Designing a minibinder for a proline loop on an NTF2-family protein

A proline sits in a loop between an alanine and a phenylalanine, giving this target a compact, mostly nonpolar patch for a binder to cover. The target is a nuclear transport factor 2 family protein from Nocardiaceae.

Target sequence: MSENALETIFRTQMAAYADCDVEALIATFTDDCVLVDMADVDHPFVGTDAVRGFLVDYFAALRHVVVDVTMVATGTDSVIGELDVTANYVGAPFTEQTPRPIRLRYCVAEEIRDGGVSSERFYWDSADLERQLTVV

The proline is P93, with A92 and F94 beside it. Around it lie T98, the helix residues E130, L133 and T134, and an acidic side of the site formed by D40 and D57, with H43 and F45 nearby. The binder is an 84-residue minibinder.

Starting design: NNFDPDDPNSIAFFVKLAKEMIAAINLKPEIRKEFEDELAALEQRSADNPDSEAIQQEVQAQLILLILRLDKERGRVKREEAAQ

Modelled complex:
Amino acid sequence: MSENALETIFRTQMAAYADCDVEALIATFTDDCVLVDMADVDHPFVGTDAVRGFLVDYFAALRHVVVDVTMVATGTDSVIGELDVTANYVGAPFTEQTPRPIRLRYCVAEEIRDGGVSSERFYWDSADLERQLTVV
Amino acid sequence: NNFDPDDPNSIAFFVKLAKEMIAAINLKPEIRKEFEDELAALEQRSADNPDSEAIQQEVQAQLILLILRLDKERGRVKREEAAQ
Repeated sequence: MSENALETIFRTQMAAYADCDVEALIATFTDDCVLVDMADVDHPFVGTDAVRGFLVDYFAALRHVVVDVTMVATGTDSVIGELDVTANYVGAPFTEQTPRPIRLRYCVAEEIRDGGVSSERFYWDSADLERQLTVV
Repeated sequence: NNFDPDDPNSIAFFVKLAKEMIAAINLKPEIRKEFEDELAALEQRSADNPDSEAIQQEVQAQLILLILRLDKERGRVKREEAAQ
């Protein structure tokens, strides 16, 4: 697949993440996709039903999401990008009335098959999130 | 006031929330016991040290982290039940 087509798939997916649009995101994955949080490698999300469950929970905890794609690199059928993400965290124990502003940097690596994302891994510093959420 | 369960930033509120989450999530017995034991220890530490701001802040941070782990377990259990 061309570099332009691979980058377009990646940027389309990141725009859907920024919109918190679960079904738009699901449409970017293959039926047999695998999504892995690399801070929790033993619990992959296999198939679109598992990915949907992850996305619903992920977006339930976030408000005012902004995604800035700061780097994209392509391989033969792969894309790697870096993201700068800001949001207000409202997952437990926080609420809409007690939100915590967060900033996270991700590296996202994807394999593309038949125009869809067949594998997505996201790399991030989960201890940094914990520090941000425990600041009084 | 860390002992006012209606204050959403208080230790009392976080303890109450954690207890409600433990009761609501269909946890395996050994996992439930681990959460219950950690929560009880944090609650006791706060109660034993009411005038130590440092200990109260540490307990609060650990309760937030405990609740983050409970929420992750809730998501995992929900997805496992949906797959069956």

Its helix 3 spans much of the site: I64 and I67 cover P93, L68 rests on Y89 and L133, K72 and R76 pair with D40, and K78 pairs with D57. Helix 1 adds F14 and L17 against P93. All structures and binding effects described here are computer predictions; none has been measured.

1. The first variant carries N9L and Q60Y. In the parent, loop residue N9 has only slight contact with the target's R100, and Q60, on helix 3, just reaches V136. The pair is computed to be favorable, by a plain margin, and both mutations enter the parent. L9 now lies against F94 and T98, while Y60 hydrogen-bonds to R100. A nonpolar side chain probably suits F94 better than a polar one, though the two contributions cannot be separated.

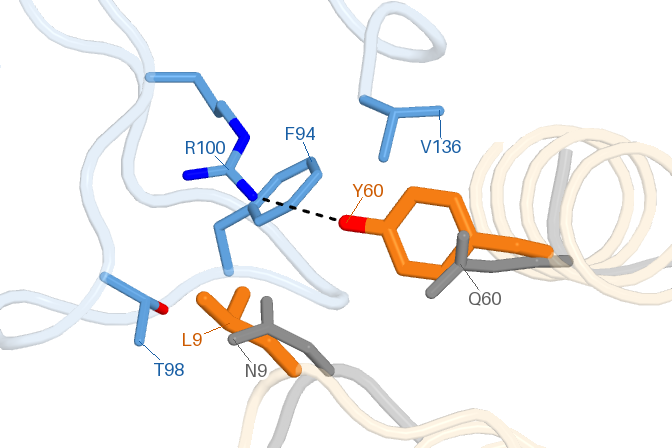
Close-up of N9L and Q60Y, with the old side chains gray, the new ones orange and the target's F94, T98, R100 and V136 blue. In every panel, a dashed line is a polar contact in that particular model; a bond that most other predictions lack is treated as absent in the text.

2. Next come K72M and R76D, both on helix 3. K72 forms a salt bridge with D40; R76 does the same and also hydrogen-bonds to H43. The variant is predicted to be strongly harmful, so the parent stands. M72 keeps only a light touch on D40, and D76 places a negative charge near that aspartate. Lost attraction plus new repulsion is the likely reason.

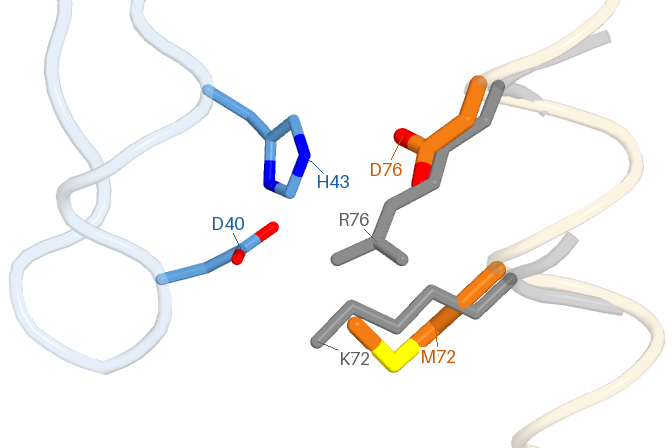
Close-up of K72M and R76D beside the target's D40 and H43.

3. This variant combines L17A, R74L and R76I. L17 lies against P93 from helix 1, R74 is at the edge of D57, and R76 holds D40 and H43. Together the mutations are computed to be highly unfavorable and are dropped. A17 and L74 make no lasting contact, and I76 keeps H43 but not the salt bridge. Lost charge pairing and lost nonpolar cover may both contribute.

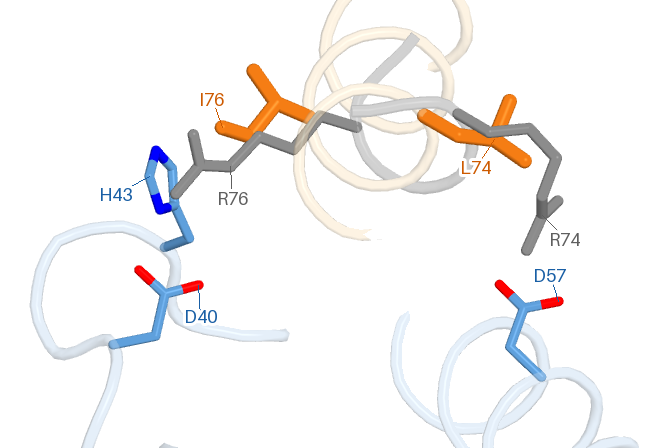
Close-up of R74L and R76I with the target's D40, H43 and D57.

4. L9R, L68M and R76K are tried together. L9 covers F94 and T98, L68 sits on Y89 and L133, and R76 binds D40 and H43. The prediction is strongly harmful, and the parent is kept. R9 finds no stable partner, M68 retains L133 but not Y89, and K76 only brushes H43. Keeping the positive charge at 76 does not preserve the D40 pairing here, but the three effects cannot be told apart.

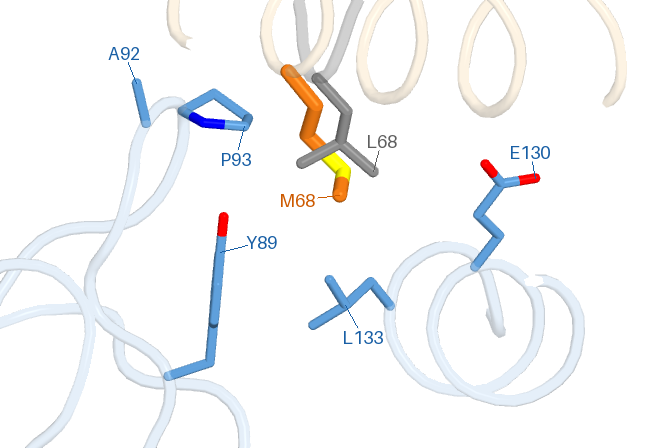
Close-up of L68M with the target's Y89, A92, P93, E130 and L133.

5. L17R, Q57P and A61V follow. L17 contacts P93, Q57 contacts V136 and A61 contacts T134. This variant is predicted to be harmless, with no real change, and the parent is retained. R17 has only glancing contact with A92 and P93, while P57 and V61 keep their predecessors' partners. R74 also gains a salt bridge with D57, which might offset weaker contact at 17.

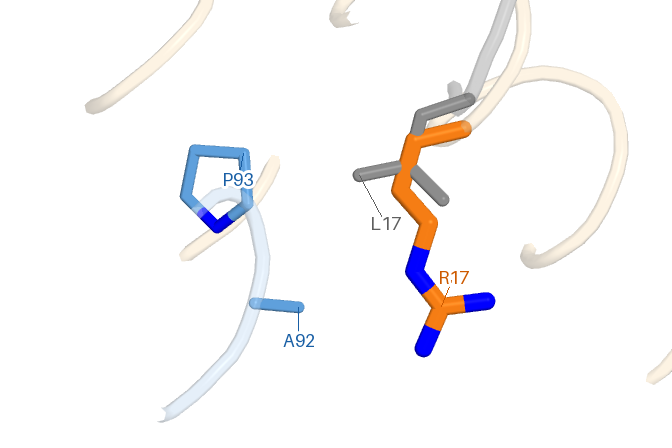
Close-up of L17R with the target's A92 and P93.

6. Here the mutations are F14E, K78Q and R79Y. F14 lies on P93, K78 pairs with D57, and R79 rests against F45. The set is computed to be very unfavorable and goes no further. E14 still meets P93, Q78 loses D57, and Y79 moves to A50; L9 also leaves F94 and T98. Losing a charge pair at 78 is a plausible cost, but not a proven sole cause.

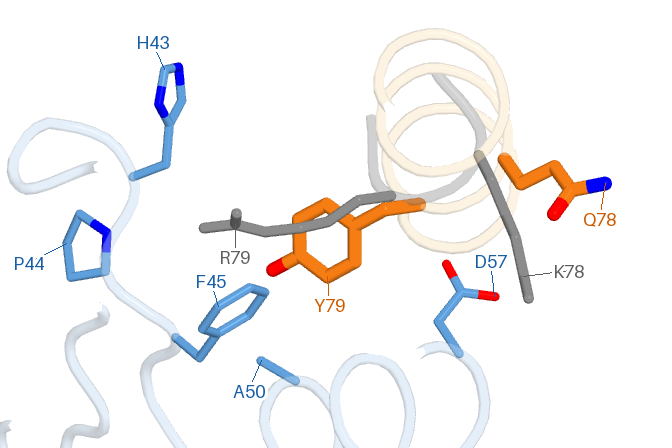
Close-up of K78Q and R79Y with the target's H43, P44, F45, A50 and D57.

7. P8Y, I64N and R79Y make up this variant. P8 touches T98 from the loop, I64 spans P93, F94, L133 and T134, and R79 meets F45. It is predicted to be severely harmful, and the parent remains. The model finds no reliable docked arrangement, so there are no new contacts to interpret. Placing polar N64 in a largely nonpolar contact area is one likely contributor.

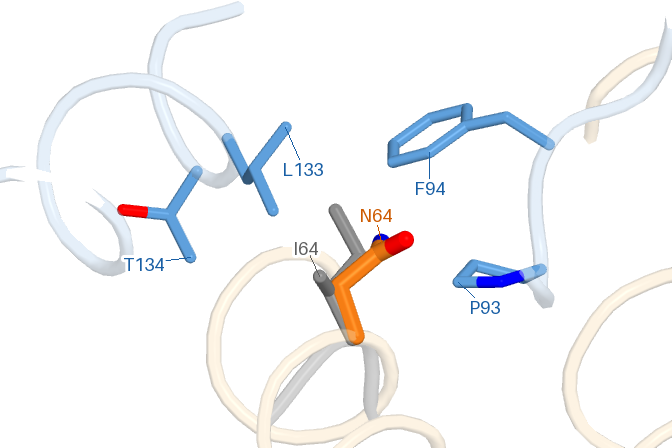
Close-up of I64N, laid onto the earlier design's pose, with the target's P93, F94, L133 and T134.

8. A61K and R79T are both on helix 3, where A61 contacts T134 and R79 contacts F45. The variant is computed to be neutral, and the parent carries on without it. K61 reaches both T134 and V136, whereas T79 has no lasting contact. The gain at one position may balance the loss at the other.

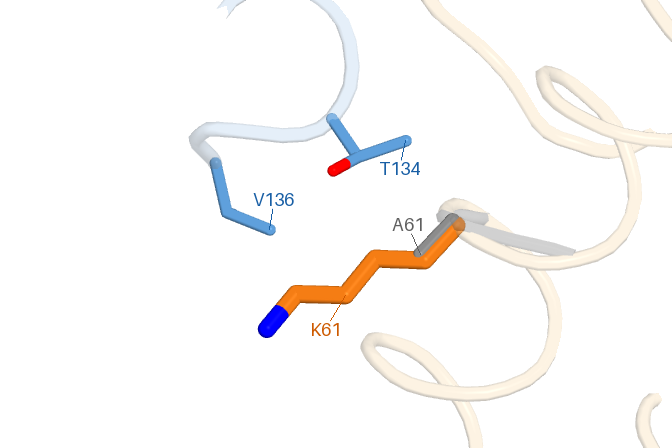
Close-up of A61K with the target's T134 and V136.

9. F14M and R76Y change a contact on P93 and the residue that holds D40 and H43. The pair is predicted to be harmless, leaving the parent unchanged. M14 still covers P93, while Y76 hydrogen-bonds to D40 and lies against both D40 and H43. Tyrosine can apparently replace the lost salt bridge with polar and aromatic contact.

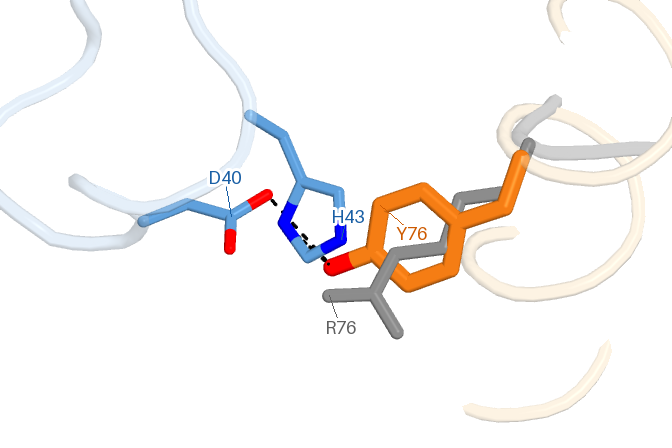
Close-up of R76Y with the target's D40 and H43.

10. F14M returns, now with R74M. F14 covers P93; R74 lies at the margin of D57. This time the variant is computed to be plainly unfavorable, and neither mutation is kept. M14 again holds P93, but M74 has no stable contact and I64 loses L133. Since F14M was tolerated in other company, removing the positive charge near D57 is a reasonable suspect.

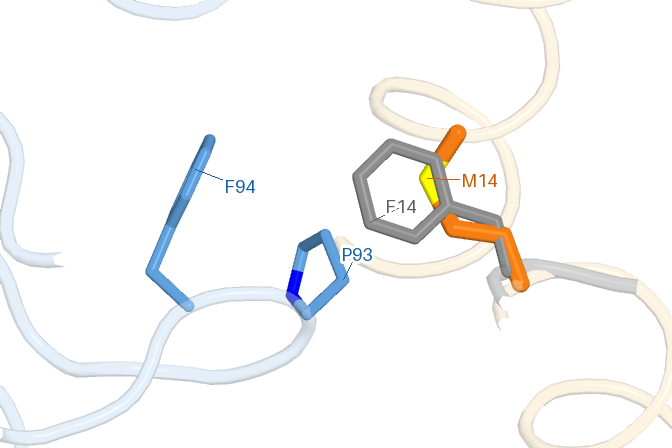
Close-up of F14M with the target's P93 and F94.

11. The mutations are F14H, L17F and K72E. F14 and L17 both contact P93, and K72 forms a salt bridge with D40. The combination is predicted to be strongly harmful, and the parent holds. No trustworthy complex emerges. The clearest chemical problem is E72, whose negative charge would face D40 where a positive one sat.

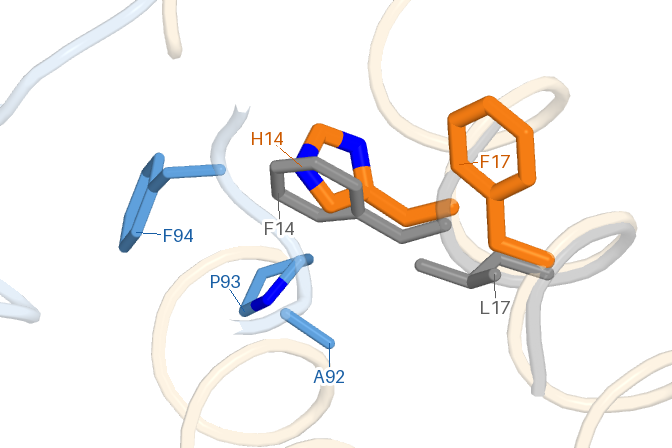
Close-up of F14H and L17F, laid onto the earlier design's pose, with the target's A92, P93 and F94.

12. P8T, L65N and R74D are combined. P8 contacts T98, L65 covers E130 and T134, and R74 lies near D57. The variant is computed to be extremely unfavorable and is set aside. Its placement on the target is too uncertain to read. D74 would bring like charge toward D57, and N65 gives up nonpolar surface; either could hurt.

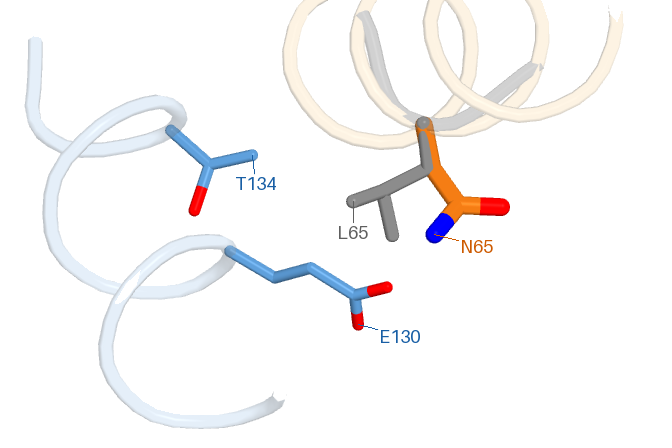
Close-up of L65N, laid onto the earlier design's pose, with the target's E130 and T134.

13. L9N, F14K and R76Q alter three contacting residues: L9 on F94 and T98, F14 on P93, and R76 on D40 and H43. They are predicted to be strongly harmful together, so the parent keeps all three originals. N9 has no lasting contact, K14 still lies on P93, and Q76 barely reaches H43. The loss of both nonpolar cover and charge pairing fits the result.

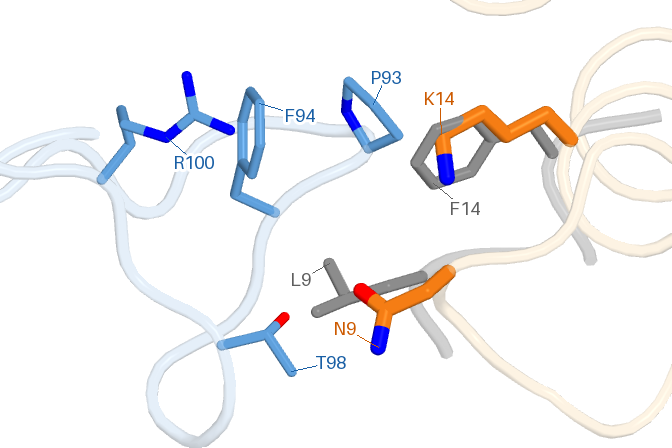
Close-up of L9N and F14K with the target's P93, F94, T98 and R100.

14. This variant has F13R, K33Q and Y60Q. F13, on helix 1, only skims P93; K33, on helix 2, has no steady contact; Y60 hydrogen-bonds to R100. The set is computed to be favorable, again plainly, and all three mutations join the parent. R13 hydrogen-bonds to the backbone of P93, and Q60 trades R100 for V136. The new bond from R13 is the likeliest source of the gain, though no variant isolates it.

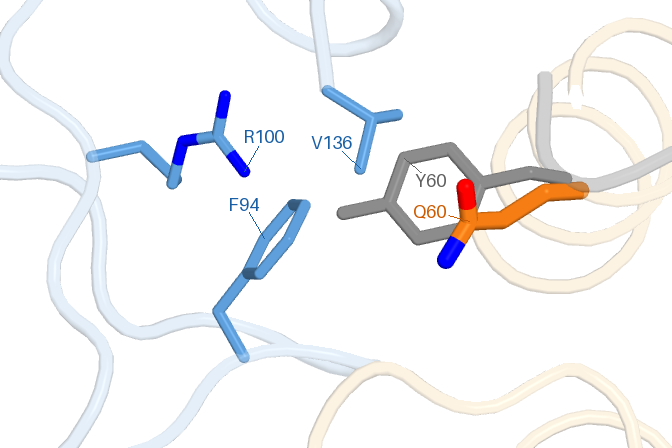
Close-up of Y60Q with the target's F94, R100 and V136.

15. F14Y and L68Y introduce two tyrosines, one where F14 meets P93 and one where L68 meets Y89 and L133. The variant is predicted to be plainly harmful, and the parent is unchanged. Y14 keeps P93, and Y68 widens its contacts to include L129 and E130. Yet the binder shifts, and P8 and L9 lose their contacts with T98 and F94. The bulkier Y68 may force that shift.

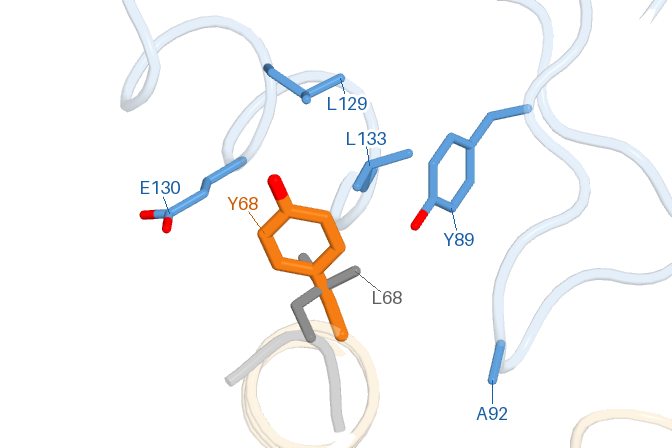
Close-up of L68Y with the target's Y89, A92, L129, E130 and L133.

16. I64Y and L65H are neighbors on helix 3. I64 covers P93, F94 and T134; L65 covers E130 and T134. The pair is computed to be highly unfavorable and is rejected. The prediction gives no dependable binding pose. Larger or more polar side chains probably fit this close, mainly nonpolar contact poorly.

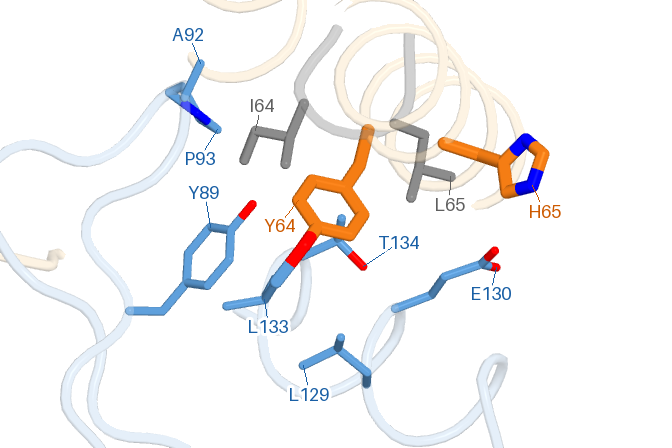
Close-up of I64Y and L65H with the target's Y89, A92, P93, L129, E130, L133 and T134.

17. E43M, on helix 2, and Q62R, on helix 3, replace residues without steady target contact. They are predicted to be harmless, making no appreciable difference, and are not carried forward. M43 and R62 also stay clear of the target, which fits the flat result.

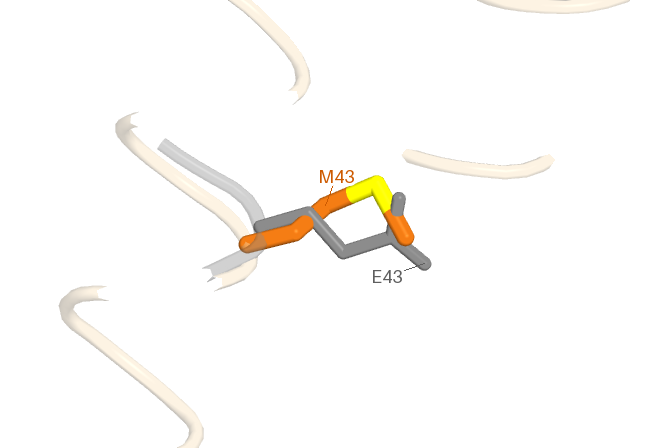
Close-up of E43M, with no target residue close enough to be drawn.

18. Q44K and G75H come next. Q44 has no steady contact, and G75 only grazes D57. The variant is computed to be neutral, so the parent stays. K44 remains uninvolved, while H75 hydrogen-bonds to D57 and lies against it. The contacts do not explain why this adds nothing.

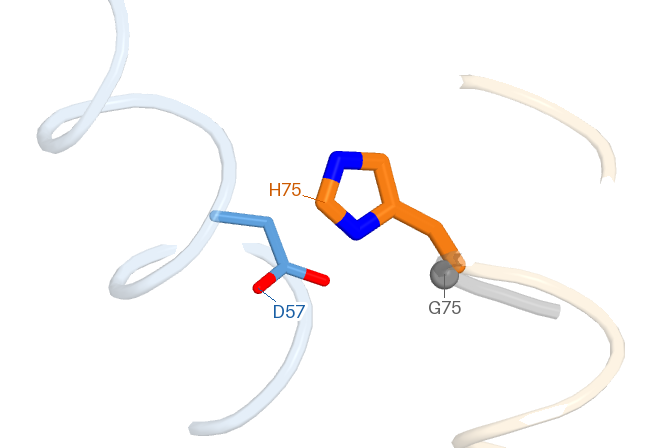
Close-up of G75H with the target's D57.

19. R13G, L17Q and Q44K are tested together. R13 hydrogen-bonds to the backbone of P93, L17 lies on P93, and Q44 is uninvolved. The variant is predicted to be plainly harmful, and the parent survives. G13 makes no contact, and P8 loses T98, although Q17 gains its own hydrogen bond to the P93 backbone. Losing the arginine side chain is a likely cost, since Q44K was tolerated in the previous variant.

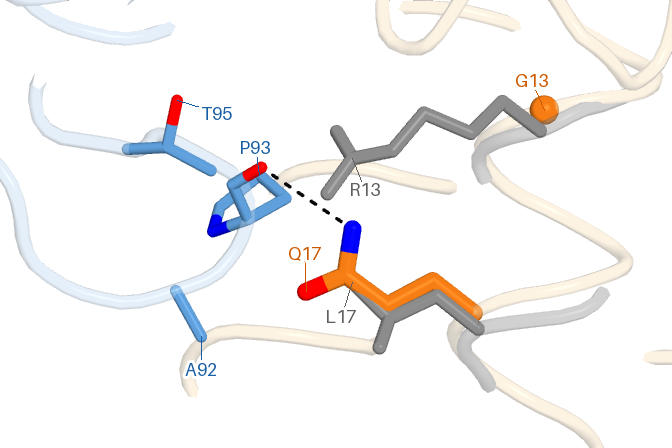
Close-up of R13G and L17Q with the target's A92, P93 and T95.

The best design overall is therefore the parent set by variant 14. It differs from the start by N9L, F13R and K33Q, with position 60 back to Q, and is predicted to be far better than the start.

Final design: NNFDPDDPLSIARFVKLAKEMIAAINLKPEIRQEFEDELAALEQRSADNPDSEAIQQEVQAQLILLILRLDKERGRVKREEAAQ

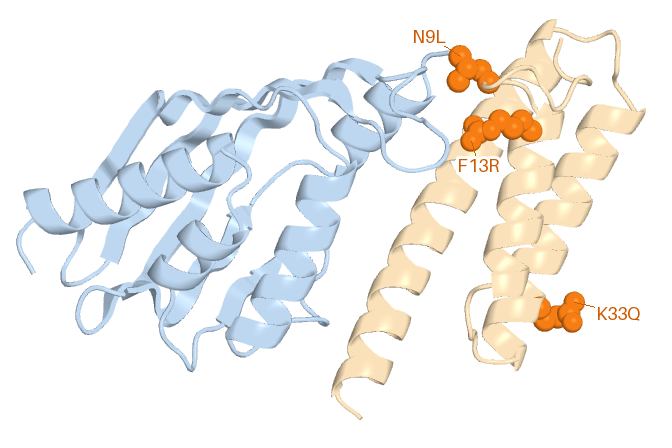
The whole final complex, with the target pale blue, the binder pale orange and the side chains that differ from the start shown as orange spheres.

For this target, the predictions favor a nonpolar surface over the P93 loop and positive charge toward its aspartates. At the binder's position 9, leucine suits F94 and T98; arginine and asparagine appear only in losing combinations. I64 and L65 look best left as compact nonpolar residues, and L68 also seems worth keeping, though every test there included other mutations. At 14, phenylalanine is a sound default and methionine is sometimes tolerated. Position 17 is more forgiving: arginine is accepted in one combination. Arginine at 13 is favored for its bond to the P93 backbone.

Opposite D40, the predictions favor lysine at 72 and arginine at 76, with tyrosine a possible substitute at 76. Near D57, keeping K78 and R74 positive is the cautious choice. Acidic residues facing either aspartate are best avoided, as are polar replacements in the nonpolar center. Positions 61 and 79 tolerate some change, and residues away from the interface, such as 43, 44 and 62, offer little to gain.